# Designing a minibinder against a bacterial Dabb family protein

The target is a Dabb family protein from bacteria.

Target sequence: MFVIDYWGDPSQQHPEKALQHAVFFQFKADADPAKIKEVEDAFAALPGKIDAIKAFEWGQNNSPEKHDDGFTHAFLVTFDSEKGRETYLPHLDHEAFVKLIGPVLERPRVLDFWALKPGDENAPAAE

Starting binder sequence: SRRYRTLIILLEDEDLTRPDRTLIIQIVLDRDGNIVNLSVANAASVDVTRDGDVTRIRVRTRRGDVYEFTVRARRRGSDLVVFVSVQRLRAAQ

Computed backbone of the complex, before any changes:
Amino acid sequence: MFVIDYWGDPSQQHPEKALQHAVFFQFKADADPAKIKEVEDAFAALPGKIDAIKAFEWGQNNSPEKHDDGFTHAFLVTFDSEKGRETYLPHLDHEAFVKLIGPVLERPRVLDFWALKPGDENAPAAE
Amino acid sequence: SRRYRTLIILLEDEDLTRPDRTLIIQIVLDRDGNIVNLSVANAASVDVTRDGDVTRIRVRTRRGDVYEFTVRARRRGSDLVVFVSVQRLRAAQ
Repeated sequence: MFVIDYWGDPSQQHPEKALQHAVFFQFKADADPAKIKEVEDAFAALPGKIDAIKAFEWGQNNSPEKHDDGFTHAFLVTFDSEKGRETYLPHLDHEAFVKLIGPVLERPRVLDFWALKPGDENAPAAE
Repeated sequence: SRRYRTLIILLEDEDLTRPDRTLIIQIVLDRDGNIVNLSVANAASVDVTRDGDVTRIRVRTRRGDVYEFTVRARRRGSDLVVFVSVQRLRAAQ
């Protein structure tokens, strides 16, 4: 079981059907803290640059348990469609962010999923 | 101003060739540990019950497995301490 637990954004009410793009980072052990802060700030600036992003939050892991697999940072990017994600991934500002984090990143974990609210157990999962 | 706590929980299927069976749970808690939003991916059904600071999330898979996630949220001063566990219950017939 993997668990990440962080303080998020209070505006986190997602639409009924939201495509969640969850990104977790483990930084290199020798990563400069000032560089990590630059990465945090650069990722958090993307919502203002990329219209496809409909909601965004991030935080550092607060879990006291060892279910985090060494990941320290979580970023949750919300799209309203697969097309929104398709415009985000090749976007020049996203590509610039990928170049920024590369030298200090140990490993990423990326998950894409459609949110299904409780009480919709008879609804088929979207493909 | 006010912040919410986000949990992202994964449980991989025993069959690693089926990543489409990974259970993904997103939970949003307020500062008091109340659930304000819950989303589950790759489940057939979800049942949620709460007793005090404990929330039990019973997830049925499309194969008929049943898992129960236990989320305990306790205040510690201005912080919220959250513990998560999982138990596999038998598949219902």

All structures and binding effects here are computed predictions, not measurements.

## 1. L10V/L38V/V82N

In the starting binder, Leu10 on strand 1 pairs its backbone with target Phe2 and rests against Phe2 and Leu111. Binder Leu38 grazes target Leu116, and binder Val82 grazes target Asp5, Pro64 and Glu65. Once L10V/L38V/V82N is made, the binder is predicted to grip the target more tightly.

Val10 keeps Phe2 but loses Leu111, Val38 has no stable contact, and Asn82 hydrogen-bonds to Asp5. An amide plausibly suits that carboxylate better than valine does, though the mutations are not separated here. All three carry forward into the template, the best design so far.

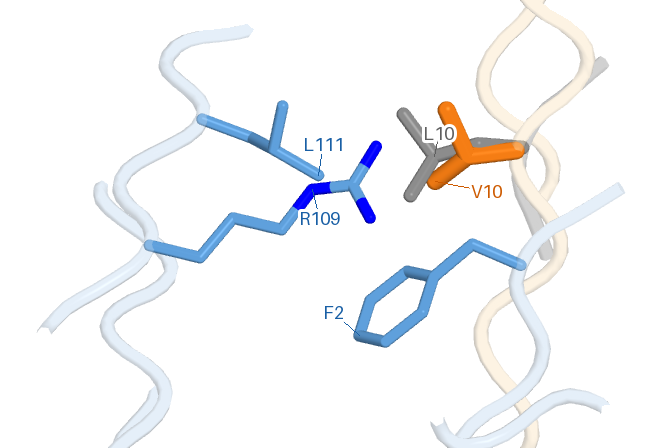
L10V beside target Phe2, Arg109 and Leu111, with the old side chain gray, the new one orange and target residues blue. In every panel, a dashed line is a polar contact in that particular model; a bond that most other predictions lack is treated as absent in the text.

## 2. S45N/F69L/N82K

Binder Ser45 has no stable target contact, Phe69 lies against target Met1, and Asn82 bonds to target Asp5. Relative to the template, S45N/F69L/N82K is predicted to strongly disfavor complex formation.

Lys82 gains salt bridges to target Asp5 and Glu65, and Asn45 only brushes the target, while Leu69 loses Met1. Lost nonpolar packing may outweigh the new charge pairs, but no single mutation can be blamed. The template stays.

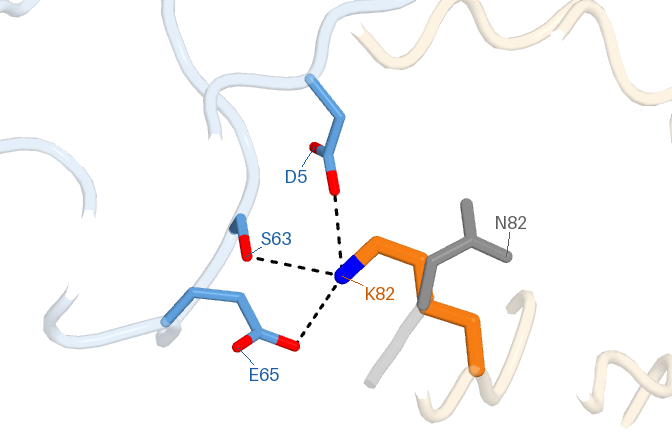
N82K with target Asp5, Ser63 and Glu65.

## 3. V40L/A41D/L80A

On binder strand 3, Val40 has no lasting contact and Ala41 skims target Phe113 and Trp114. Binder Leu80 leans on target Trp7. If V40L/A41D/L80A is made, binding is likely to be poorer.

Leu40 pairs its backbone with target Leu116, Asp41 meets Phe113, and Ala80 trades Trp7 for a backbone bond to target Asn62. Uncovering one aromatic ring and putting a charge against another could both be costly. None is kept.

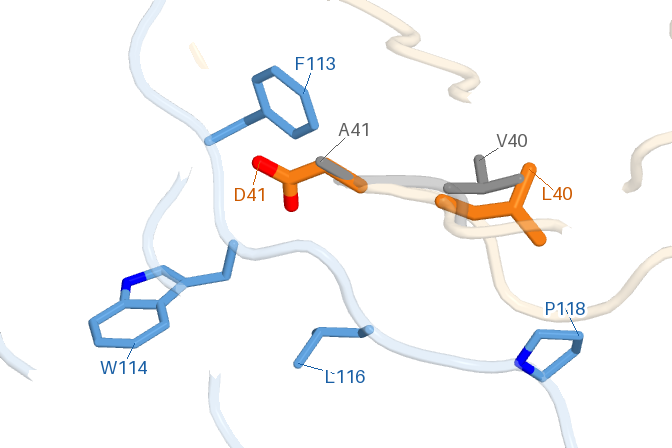
V40L and A41D with target Phe113, Trp114, Leu116 and Pro118.

## 4. N37L

Binder Asn37, on strand 3, lightly touches target Lys117 and Pro118. With N37L, binding holds steady, per the model.

Leu37 settles against target His14, while binder Gln26 loses its contact with target Phe113. The gains and losses may cancel, and the template keeps Asn37.

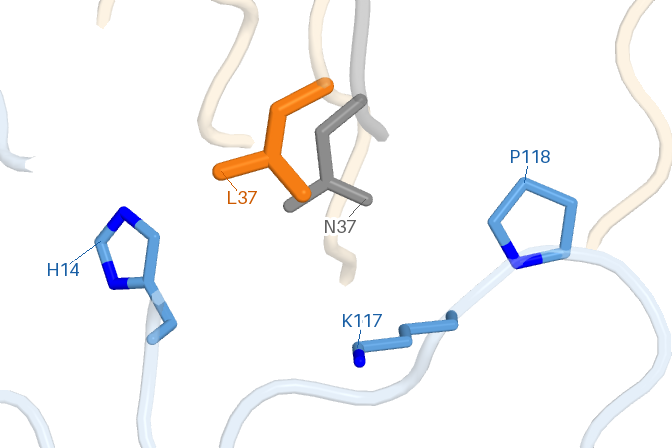
N37L with target His14, Lys117 and Pro118.

## 5. R5Y

Binder Arg5 lies along target Asp5, Tyr6 and Trp7 and forms a salt bridge with Asp5. What R5Y produces is weaker predicted binding.

Binder Tyr5 touches the same residues and hydrogen-bonds to target Asp5 and Asn62. The salt bridge goes, as does the bond from binder Asn82 to Asp5. The rigid ring may disturb that neighboring interaction, and Arg5 stays.

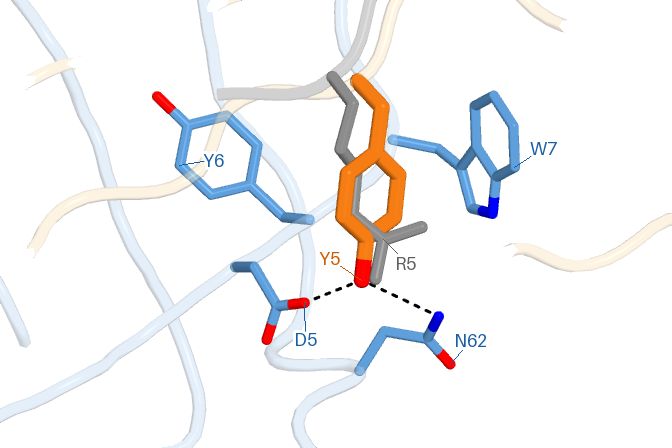
R5Y with target Asp5, Tyr6, Trp7 and Asn62.

## 6. N42V

Binder Asn42 sits in the loop after strand 3, with no stable hold on the target. Once N42V is made, the model expects a much looser grip than the template's.

Val42 has no stable contact either, and the small shifts elsewhere do not explain the loss. Asparagine can adopt turn conformations that most residues tolerate poorly, so it may be shaping the loop. It is retained.

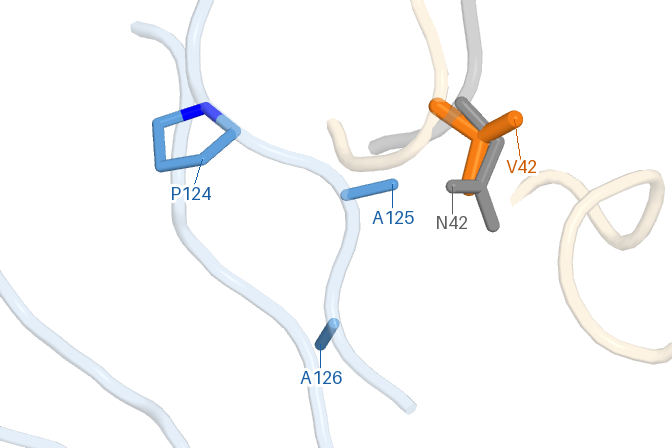
N42V with target Pro124, Ala125 and Ala126.

## 7. Q26F/S39K/N42I

Binder Gln26, on strand 2, hydrogen-bonds to target Gln20 and rests on Phe113. Binder Ser39 touches target Ala115 and bonds to the Leu116 backbone, while Asn42 has no steady partner. Relative to the template, Q26F/S39K/N42I seems to strongly disfavor complex formation in the model.

Phe26 turns to target Leu76, Lys39 keeps only Ala115, and Ile42 reaches target Ala126. Lost hydrogen bonds may contribute, but replacing Asn42 could be enough by itself. The variant is set aside.

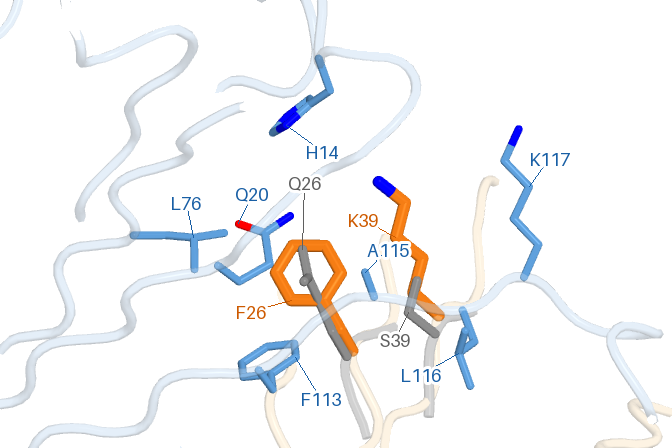
S39K and Q26F with target Gln20, Leu76, Phe113, Ala115 and Leu116.

## 8. I9L/E12K/A44D

Binder Ile9 contacts target Met1 and Val3, Glu12 forms a salt bridge with target Arg109, and Ala44 has no persistent contact. If I9L/E12K/A44D is made, binding is expected to be poorer.

Leu9 retains only Val3, Lys12 loses the salt bridge, and Asp44 grazes target Leu116 and Glu121. Binder Leu11 also leaves Met1. Both the charge reversal near Arg109 and the thinner cover over Met1 are plausible causes. The template is unchanged.

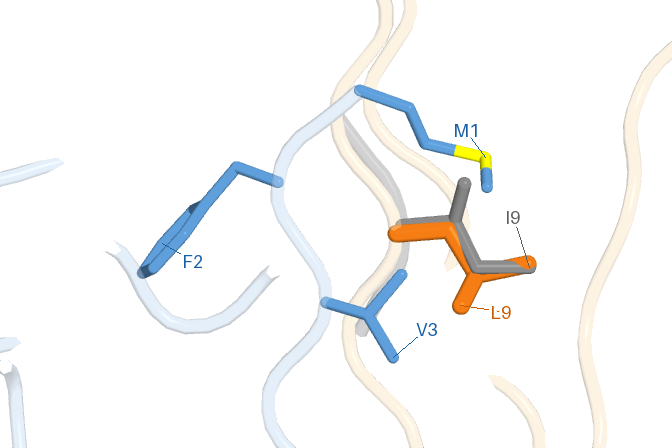
I9L with target Met1, Phe2 and Val3.

## 9. N42A

This variant returns to binder Asn42, the loop residue without a stable target contact. With N42A, binding drops sharply, per the model.

Ala42 only skims the target's tail, from Ala123 to Ala126, and binder Leu11 and Gln26 lose target Met1 and Phe113, respectively. Since small alanine fares poorly just as valine does, a structural role for asparagine is likelier than crowding. Asn42 stays.

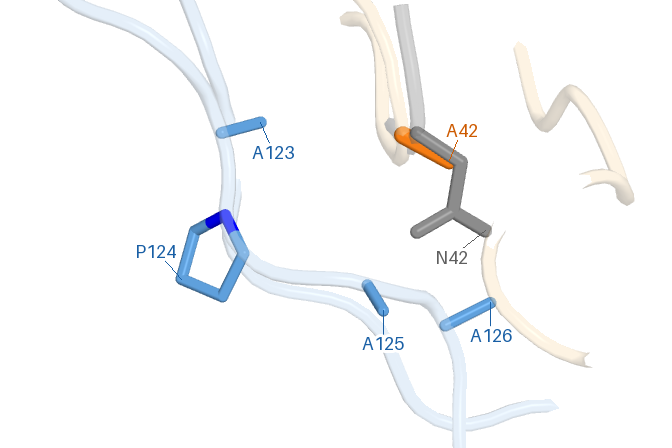
N42A with target Ala123, Pro124, Ala125 and Ala126.

## 10. S78V

Binder Ser78, in the loop before strand 7, makes no lasting target contact. What S78V produces is essentially unaltered predicted binding.

Val78 just brushes target Trp7, and the other contacts persist. The position is probably too peripheral for added hydrophobicity to help, and the mutation is not adopted.

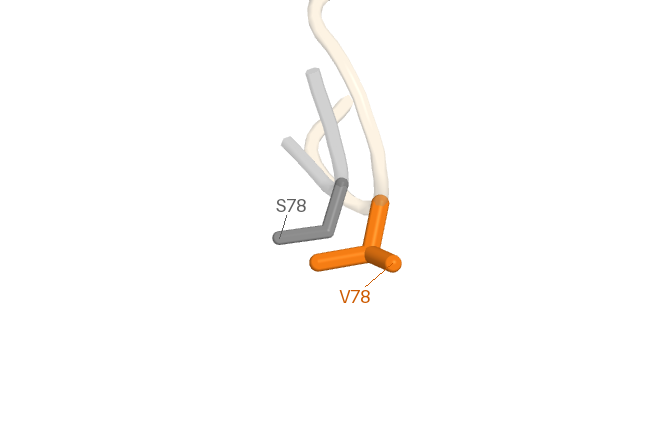
S78V, with no target residue close enough to be drawn.

## 11. T6N/Q26F/S85L

Binder Thr6 pairs its backbone with target Tyr6, rests against it and hydrogen-bonds to target Glu57. Binder Gln26 engages target Gln20 and Phe113, and Ser85 grazes target Met1. Once T6N/Q26F/S85L is made, the binder is predicted to grip the target far more loosely.

Asn6 preserves threonine's contacts and adds a bond to Tyr6, while Leu85 has no stable contact. Phe26 again gives up Gln20 and Phe113 for target Leu76, making it a suspect, although it is never tested alone. None carries forward.

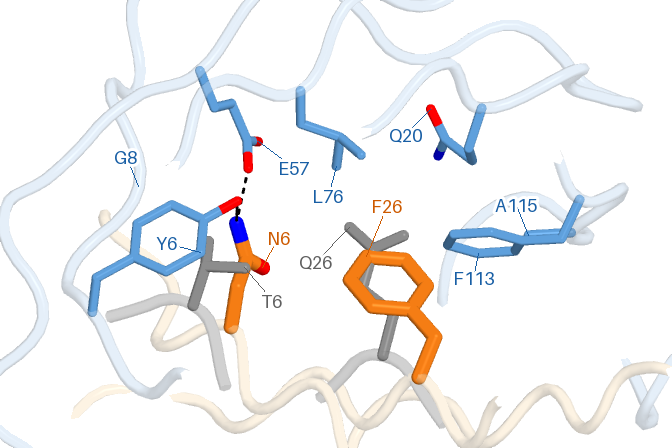
T6N and Q26F with target Tyr6, Gln20, Glu57, Leu76 and Phe113.

## 12. R3A/I8V/N82D

Binder Arg3 skims target Trp7 and Gly8. Binder Ile8 pairs its backbone with target Ile4 and touches Phe24, and Asn82 bonds to target Asp5. Relative to the template, R3A/I8V/N82D is computed to strongly disfavor complex formation.

Ala3 and Val8 keep their predecessors' contacts, but Asp82 loses Asp5 and only grazes target Glu65. Repulsion from these acidic neighbors is a likely contributor. The binder's polar links to target Arg109 and Gln20 also disappear. The template stands.

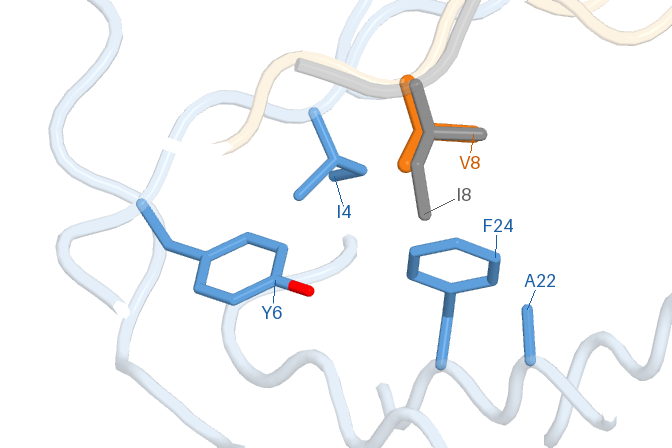
I8V with target Ile4, Tyr6, Ala22 and Phe24.

## 13. N82S

Binder Asn82, on strand 7, sits against target Asp5 and hydrogen-bonds to it. If N82S is made, binding is likely to be poorer.

Ser82 bonds to Asp5 only through the backbone. This single mutation supports a role for the asparagine side chain, presumably because serine is too short to replace its amide. Asn82 is kept.

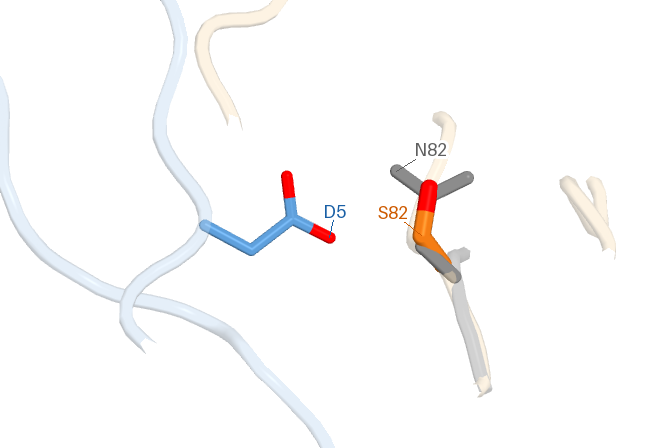
N82S with target Asp5.

## 14. I24L

Binder Ile24, on strand 2, rests against target Phe113. With I24L, modelled binding falls steeply.

Leu24 touches target Phe24 and Leu111 as well as Phe113, but the binder shifts on the target. Binder Gln26 loses Gln20 and Phe113, and Ser39 loses Ala115. Leucine's different branching may pry this side of the interface out of position, so Ile24 remains.

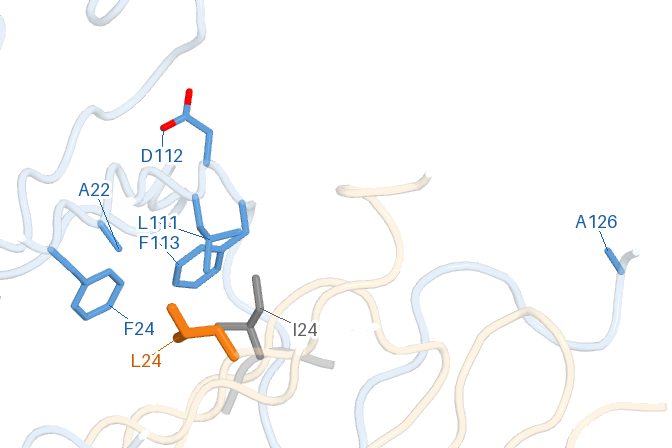
I24L with target Phe24, Leu111 and Phe113.

## 15. S1K/R2F/I8Y

Binder Ser1 grazes target Asp9, Arg2 lies against target Trp7, and Ile8 contacts target Ile4 and Phe24. What S1K/R2F/I8Y produces is weaker binding in the model.

Lys1 still only grazes Asp9, and Phe2 of the binder loses Trp7. Tyr8 keeps its contacts and adds target Tyr6, Ala22 and Phe113, but the binder's salt bridge to Arg109 goes. The larger ring may strain the fit, though its effect is not isolated. The template is retained.

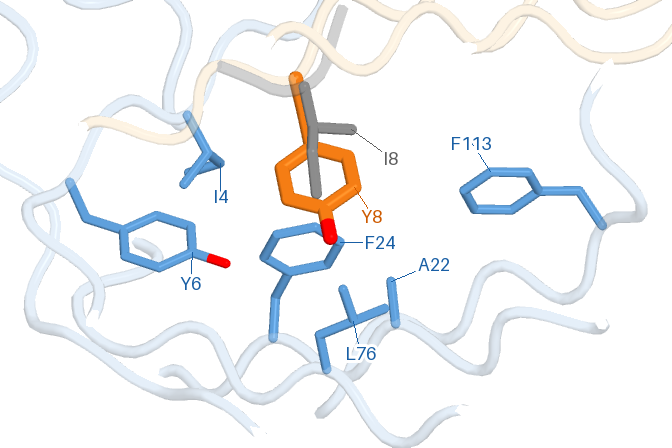
I8Y with target Ile4, Tyr6, Ala22, Phe24 and Phe113.

## 16. R2P/T6Y/V86P

Binder Arg2 touches target Trp7, Thr6 engages target Tyr6 and Glu57, and Val86 touches target Met1. Once R2P/T6Y/V86P is made, the predicted grip is looser than the template's.

Both prolines keep the old contacts. The binder's new Tyr6 touches target Tyr6, Gly8 and Glu57 but has no hydrogen bond to Glu57. That loss may matter, as may binder Leu11 leaving Met1 and Gln26 releasing target Gln20. None is adopted.

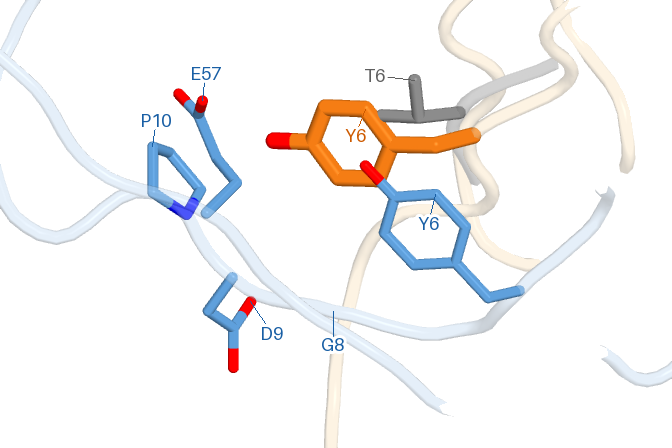
T6Y with target Tyr6, Gly8 and Glu57.

## 17. R5I

Binder Arg5 spans target Asp5, Tyr6 and Trp7, pairing its charge with Asp5. Relative to the template, R5I seems to leave predicted complex formation unaffected.

Ile5 still touches Asp5 and Trp7, so the salt bridge appears dispensable. Unlike tyrosine, isoleucine spares the bond between binder Asn82 and Asp5, which may explain why it is tolerated. The template keeps Arg5.

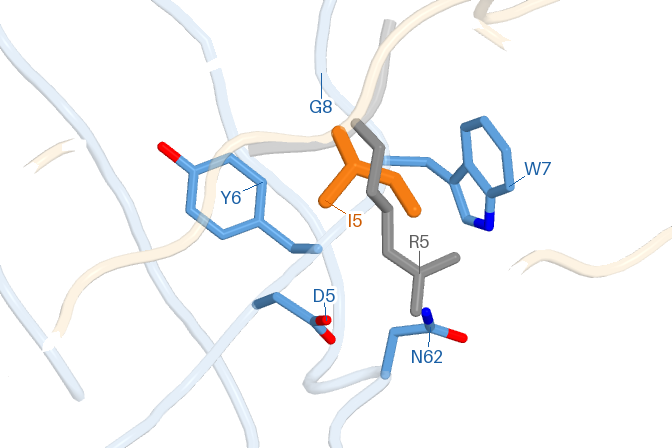
R5I with target Asp5, Tyr6 and Trp7.

## 18. S85Y

Binder Ser85, on strand 7, makes only glancing contact with target Met1. If S85Y is made, binding is expected to be comparable.

Tyr85, like leucine earlier, finds no stable partner, and the other contacts are unchanged. The side chain probably points away from the interface. Ser85 stays.

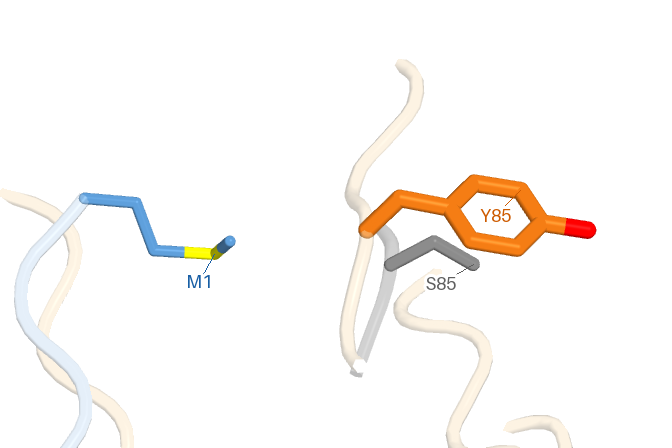
S85Y with target Met1.

## 19. T6R

Binder Thr6, on strand 1, pairs with the backbone of target Tyr6, touches that residue and hydrogen-bonds to target Glu57. With T6R, binding rises, per the model.

Arg6 keeps the strand pairing, forms a salt bridge with Glu57 and lies against target Tyr6 and Leu76. Binder Val10 also reaches target Leu111, though Ile9 loses Val3. Arginine probably suits this site by combining a long aliphatic stem with a positive tip, which neither asparagine nor tyrosine offers. T6R joins the template.

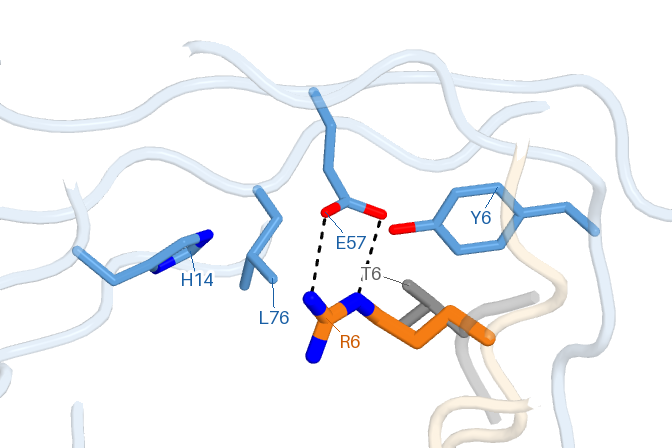
T6R with target Tyr6, His14, Glu57 and Leu76.

## The best design

The best design carries T6R/L10V/L38V/V82N. It is predicted to bind far better than the starting binder, with a confidently modelled interface.

Final binder sequence: SRRYRRLIIVLEDEDLTRPDRTLIIQIVLDRDGNIVNVSVANAASVDVTRDGDVTRIRVRTRRGDVYEFTVRARRRGSDLVNFVSVQRLRAAQ

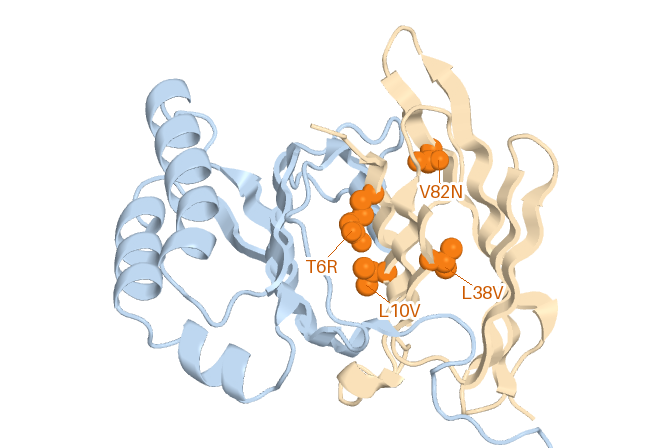
The whole final complex, with the target pale blue, the binder pale orange and the side chains that differ from the start as orange spheres.

## What this target wants from a binder

The predictions favor a binder strand whose positions 4, 6, 8 and 10 pair with the backbone of target Gly8, Tyr6, Ile4 and Phe2. The clearest side-chain preferences are arginine at binder position 6, facing target Glu57, and asparagine at 82, facing target Asp5. Binder Ile24 against target Phe113 and the loop residue Asn42 are also best preserved, since replacing either alone sharply weakens predicted binding.

Evidence from combined mutations is less certain. It favors keeping binder Gln26 for target Gln20, Glu12 for target Arg109, Leu80 against target Trp7, and Ile8 against target Phe24. It also favors nonpolar cover over target Met1 from binder Ile9, Leu11 and Phe69.

The predictions argue against tyrosine at binder position 5 and, more tentatively, an acid at 82 or aromatic rings at 6, 8 and 26. Binder positions 37, 78 and 85 tolerate the single substitutions tried without benefit, as position 5 does isoleucine. Extra contacts alone are a poor guide: the model favors side chains that complement the target while leaving the binder seated in place.